The target is an HTH asnC-type domain-containing protein from Cerasibacillus, possibly just one domain of it. Its site is a largely helical surface where a hydrophobic patch, running from a loop into a helix, lies among charged side chains.

Target sequence: MACVNDTQLSGTDKKILAVIKNKALSTEKIAEEVGLPLFKVRSRLRELKSNGYIIEKDSLYQVNPTVNEE

The starting binder is an antibody Fv: VH: DVKLVESGGGLVKLGGSLKLSCAASGFTFSKSIMSWVRQTPEKRLELVATIDNSGDEAYHPDTMKGRFTISRDNAKNTLYLQMSSLKSEDTALYYCARTAPGYSFAFDYWGQGTTLTVSS VL: DVVMTQTPLSLPVSLGDPASISCRSSQSLLSSEGNTYLHWYLQKPGQSPKLLIYKVSNRFSGVPDKFSGSGSGTDFTLKISRVEAEDQGVYFCSQHLEGPITFGGGTKLEIK

All structures and binding outcomes here are computed, not measured. Numbering is sequential along each chain rather than following an antibody scheme. Binder residues are marked VH or VL, and unmarked ones belong to the target.

At the outset, VH covers the Gly35, Leu36 and Pro37 loop, VL reaches Thr27 and Arg42, and both chains touch Glu28, Leu38 and Phe39.

## Mutant 1: VH Ser104 to Gly

VH Ser104, in CDR-H3, only grazes Glu28. The Gly variant is expected to bind on par with the current lead, the starting design. Glycine makes no steady contact, while VL Lys55 gains a salt bridge to Glu28. The serine seems dispensable, but the swap is not kept.

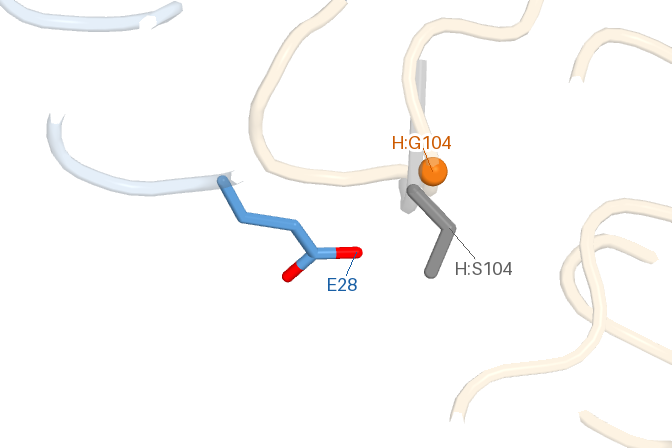
VH Ser104 to Gly beside Glu28, with the old side chain gray, the new one orange and target residues blue. Here and below, any dashes link polar atoms that lie close in one sampled model; some don't hold up in repeat predictions, and the text doesn't count them.

## Mutant 2: VL Ser31 to Asn

VL Ser31, in CDR-L1, brushes Arg42. In silico, the Asn variant's affinity is about level with the current lead's, and the serine stays. Asparagine also just skims Arg42, so neither small polar residue appears to contribute much.

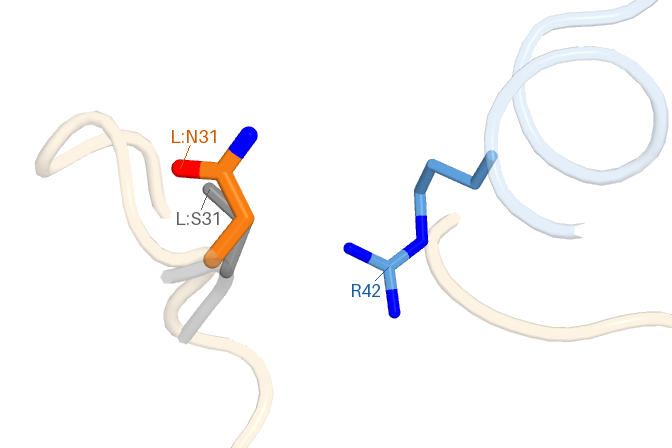
VL Ser31 to Asn, shown with Arg42.

## Mutant 3: VL Leu97 to Arg

VL Leu97, in CDR-L3, lies against Arg42 and hydrogen-bonds to it through its own backbone. Scored against the target, the Arg variant loses predicted affinity and is dropped. Both contacts survive, and VH Glu57 gains a salt bridge to Lys40, but two positive charges now sit close together. Their repulsion is the likely cost.

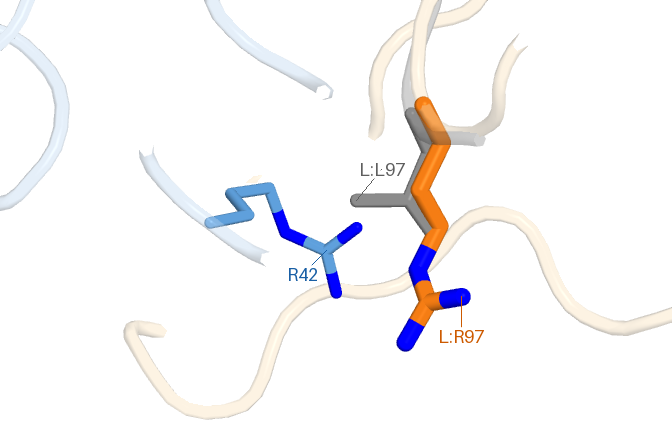
VL Leu97 to Arg, shown with Arg42.

## Mutant 4: VH Asp52 to Ser

VH Asp52, in CDR-H2, rests on Leu36. Following the swap to Ser, the modelled complex is more stable, and this becomes the current lead. Serine keeps the same contact. Pressing a carboxylate against a hydrophobic side chain costs hydration, so a small neutral residue probably fits more cheaply.

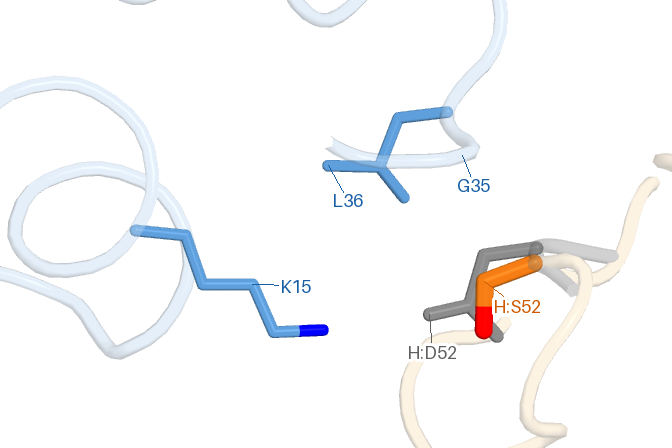
VH Asp52 to Ser, shown with Lys15, Gly35 and Leu36.

## Mutant 5: VH Phe105 to Tyr, VL Lys55 to His

VH Phe105, in CDR-H3, lies across Glu28, Ala31, Glu32 and Leu38, while VL Lys55, in CDR-L2, grazes Glu28. The predicted binding outcome against the current lead is a loss, and neither swap is kept. Tyrosine hydrogen-bonds to the backbone of Glu28 and Glu32, but both it and VH Pro101 lose their packing against Glu32. Histidine makes no steady contact. Either swap could be responsible.

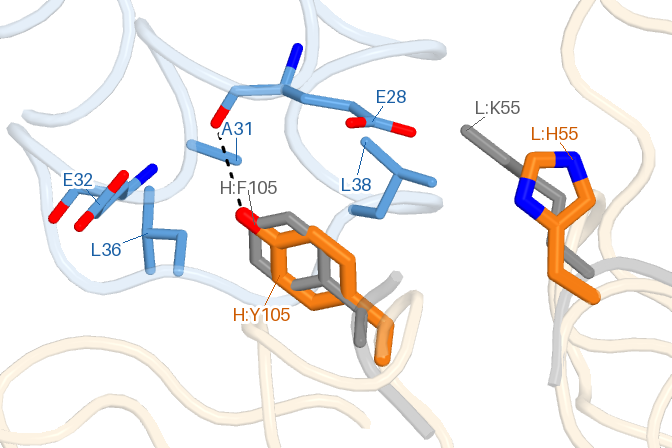
VH Phe105 to Tyr and VL Lys55 to His, shown with Glu28, Ala31, Glu32, Leu36 and Leu38.

## Mutant 6: VL Ser32 to His

VL Ser32, in CDR-L1, lightly touches Glu56, Ser59 and Tyr61. If His is introduced, binding is expected to stay about the same, so the current lead stands. Histidine hydrogen-bonds to Glu56 and Tyr61, but VL Glu33 loses its packing on Thr27 and its bond to that residue's backbone, and VL Glu98 loses a salt bridge to Arg46. Gains and losses may cancel.

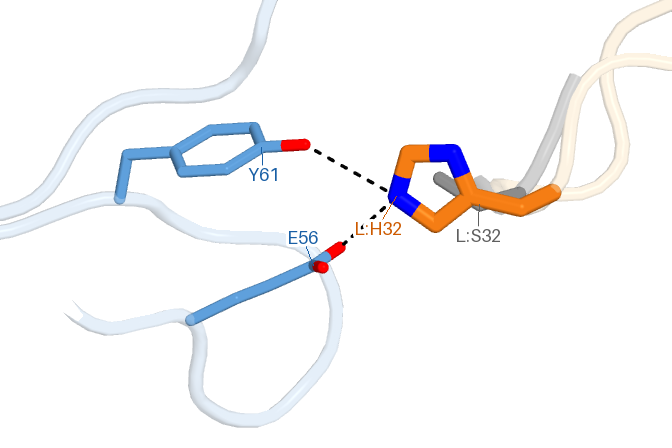
VL Ser32 to His, shown with Glu56 and Tyr61.

## Mutant 7: VL Tyr37 to His

VL Tyr37, in CDR-L1, hydrogen-bonds to Glu28 and sits against both Glu28 and Leu38. The His variant is predicted to bind more weakly than the current lead and is set aside. Histidine retains these contacts, and VL Ser32 and VL Asn35 add hydrogen bonds to Ser59 and Glu28, respectively. The contacts do not explain the decline, though tyrosine's larger ring may cover Leu38 better.

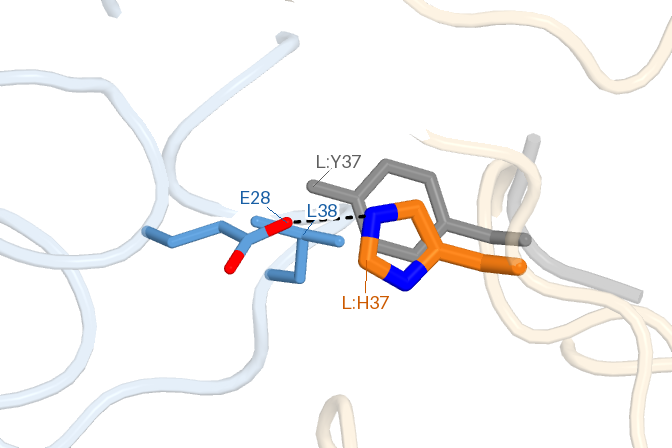
VL Tyr37 to His, shown with Glu28 and Leu38.

## Mutant 8: VH Ile33 to Arg, VH Tyr59 to Leu

VH Ile33, in CDR-H1, nestles against Gly35, Leu36 and Pro37. VH Tyr59, in CDR-H2, has no steady contact in the current lead. In silico, affinity declines sharply, and both swaps are dropped. The complex cannot be modelled reliably. A long, charged arginine plausibly clashes with the nonpolar loop, but the pair cannot be separated.

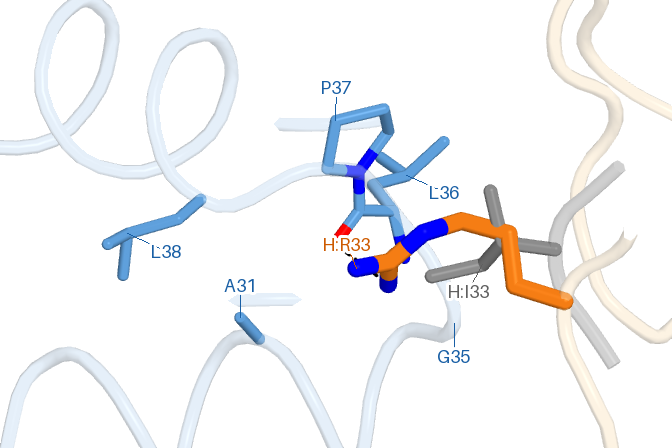
VH Ile33 to Arg, shown with Ala31, Gly35, Leu36, Pro37 and Leu38.

## Mutant 9: VH Phe105 to Leu

The VH Phe105 ring spans Glu28, Ala31, Glu32 and Leu38. Scored against the target, the Leu variant shows lower predicted affinity than the current lead and is not kept. Leucine reaches only Leu38. VL Glu33 gains a bond to Tyr61 but loosens its hold on Thr27, and the bridge from VL Glu98 to Arg46 disappears. Hydrophobicity alone seems insufficient without the ring's breadth.

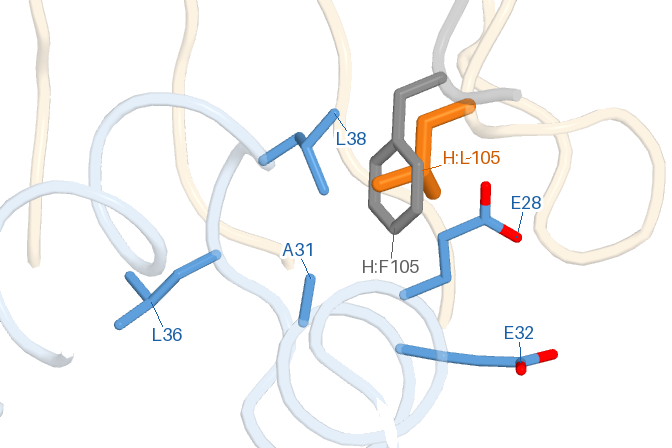
VH Phe105 to Leu, shown with Glu28, Ala31, Glu32, Leu36 and Leu38.

## Mutant 10: VH Ile33 to Val

VH Ile33 meets the loop at Gly35, Leu36 and Pro37. Following the swap to Val, the complex is predicted to be more stable, making this the current lead. Valine touches the same residues, while VH Phe105 lets go of Glu32. No new contact explains the gain, but losing one carbon may ease a tight fit.

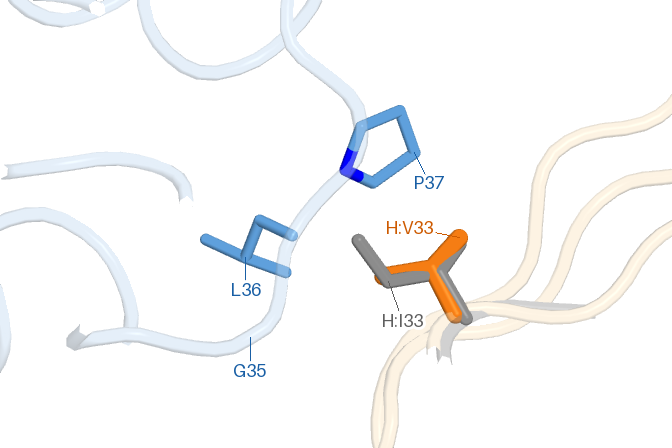
VH Ile33 to Val, shown with Gly35, Leu36 and Pro37.

## Mutant 11: VL Tyr37 to Arg, VL Gly99 to Phe

VL Tyr37 engages Glu28 and Leu38, and VL Gly99, in CDR-L3, skims Phe39. Relative to the current lead, the computed binding outcome is a large loss, and neither swap survives. No dependable binding arrangement emerges. Replacing the tyrosine ring, adding bulk beside Phe39, or both could be the cause.

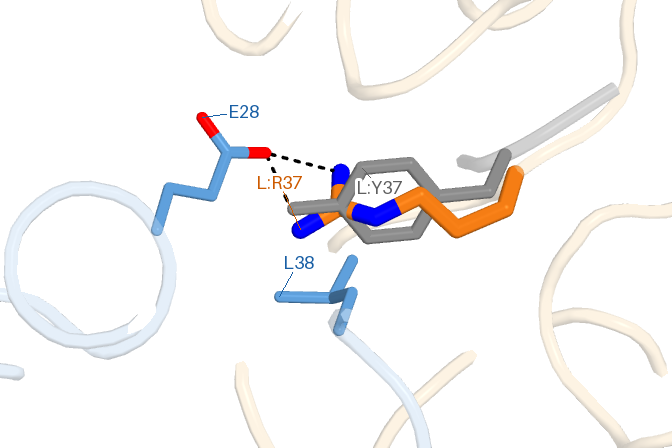
VL Tyr37 to Arg, shown with Glu28 and Leu38.

## Mutant 12: VH Ser54 to Asn, VH Phe105 to Tyr

VH Ser54, in CDR-H2, brushes Lys15, and VH Phe105 covers Glu28, Ala31 and Leu38. If both swaps are introduced, the predicted verdict is impaired binding, so the current lead stays. Asparagine still only brushes Lys15. Tyrosine again bonds to the backbone of Glu28 and Glu32, while VH Val33 loses contact with Gly35. Both mutants carrying this tyrosine decline, hinting that its hydroxyl disturbs the fit, although neither tests it alone.

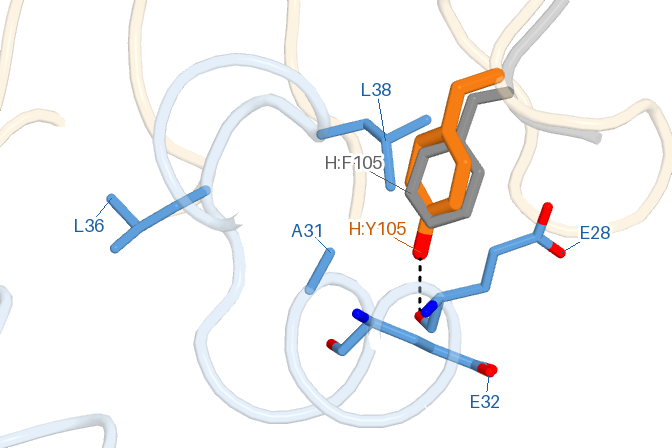
VH Phe105 to Tyr, shown with Glu28, Ala31, Glu32, Leu36 and Leu38.

## Mutant 13: VH Gly102 to Ser, VL Gly99 to Asp

VH Gly102, in CDR-H3, has no steady contact, and VL Gly99 barely reaches Phe39. This variant is predicted to bind more strongly than the current lead, and it takes over with both swaps. Aspartate rests against Phe39, while serine remains out of steady contact. VH Val33 loses Pro37, and VH Asp56 loses its salt bridge to Lys15. The added packing may help, as may stiffer loops with fewer glycines, but neither swap can be credited alone.

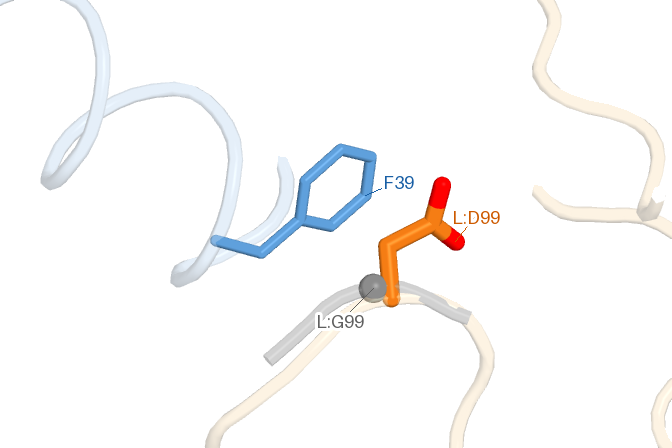
VL Gly99 to Asp, shown with Phe39.

## Mutant 14: VH Phe105 to Ser, VL Asp99 to Arg

VH Phe105 lies on Glu28, Ala31 and Leu38, and VL Asp99 on Phe39. In silico, affinity falls far below the current lead's, and both swaps are discarded. Serine touches only Leu38. Arginine still meets Phe39, but neighboring VL Glu98 loses its salt bridge to Arg42. VL Lys55 gains a bridge to Glu28, and VL Glu33 shifts from Ser59 to Tyr61. Losing the ring and reversing a charge near Arg42 could each contribute.

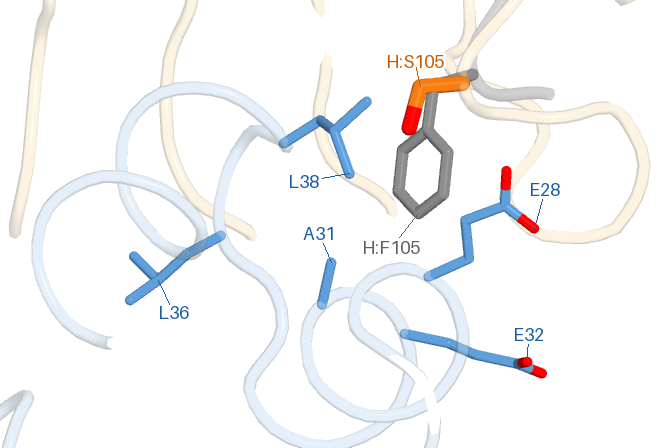
VH Phe105 to Ser, shown with Glu28, Ala31, Glu32, Leu36 and Leu38.

## Mutant 15: VL Tyr37 to Arg

VL Tyr37 offers a hydrogen bond to Glu28 and a ring against Glu28 and Leu38. Scored against the target, the Arg variant shows a large predicted loss in affinity and is dropped. Arginine touches both residues and even forms a salt bridge with Glu28, so the contacts alone do not explain this. Together with the histidine result, it suggests that tyrosine's shape and nonpolar surface matter more than charge pairing.

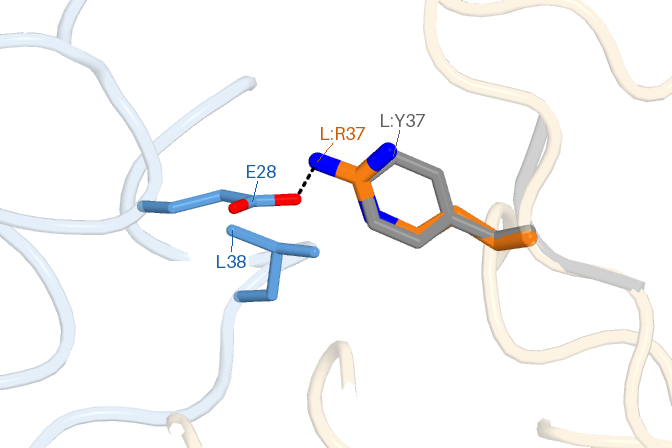
VL Tyr37 to Arg, shown with Glu28 and Leu38.

## Mutant 16: VH Val33 to Lys

VH Val33 sits against Gly35 and Leu36. Following the swap to Lys, the modelled complex is far less stable, and the current lead stays. The binder cannot be placed with confidence. This echoes the mutant with arginine here, suggesting that the loop accommodates long, positive side chains poorly.

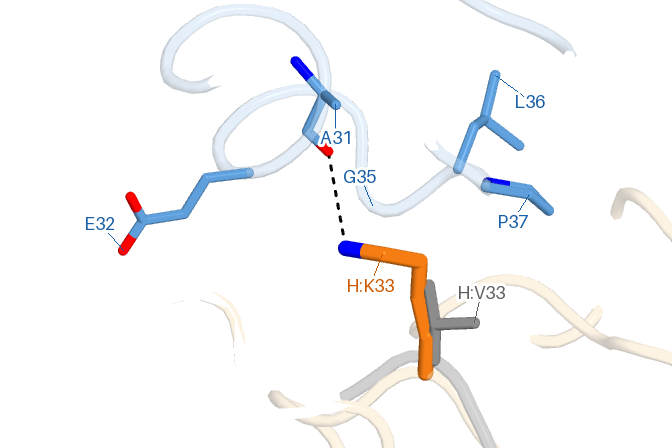
VH Val33 to Lys, shown with Ala31, Glu32, Gly35, Leu36 and Pro37.

## What the predictions favor

The best design is mutant 13, which carries VH Ile33 to Val, VH Asp52 to Ser, VH Gly102 to Ser and VL Gly99 to Asp. Its interface is confidently modelled, and its predicted binding is far better than the starting design's.

Its sequence is: VH: DVKLVESGGGLVKLGGSLKLSCAASGFTFSKSVMSWVRQTPEKRLELVATISNSGDEAYHPDTMKGRFTISRDNAKNTLYLQMSSLKSEDTALYYCARTAPSYSFAFDYWGQGTTLTVSS VL: DVVMTQTPLSLPVSLGDPASISCRSSQSLLSSEGNTYLHWYLQKPGQSPKLLIYKVSNRFSGVPDKFSGSGSGTDFTLKISRVEAEDQGVYFCSQHLEDPITFGGGTKLEIK

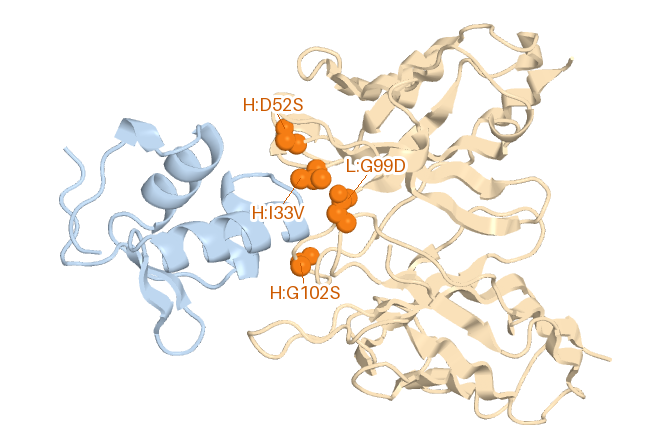
The whole final complex, with the target pale blue, the binder pale orange and side chains that differ from the start as orange spheres.

Around Gly35 and Leu36, the predictions favor compact, uncharged side chains: valine at VH 33 and serine at VH 52. Around Glu28 and Leu38, they favor the aromatic rings of VH Phe105 and VL Tyr37. VL Asp99 against Phe39 is favored in combination with VH Ser102.

Near Arg42, the modelled interface uses neutral VL Leu97 and acidic VL Glu98. It also includes hydrogen bonds from VH Asn53 to Gly35, VH Glu57 to Thr12 and VL Glu33 to Thr27, though no swap tests these positions.

The predictions argue against long positive side chains at VH 33, VL 37 and VL 97, and against shrinking either ring. They also caution against chasing extra hydrogen bonds or salt bridges, since this target appears to reward a close fit over its hydrophobic patch more than added polar contacts.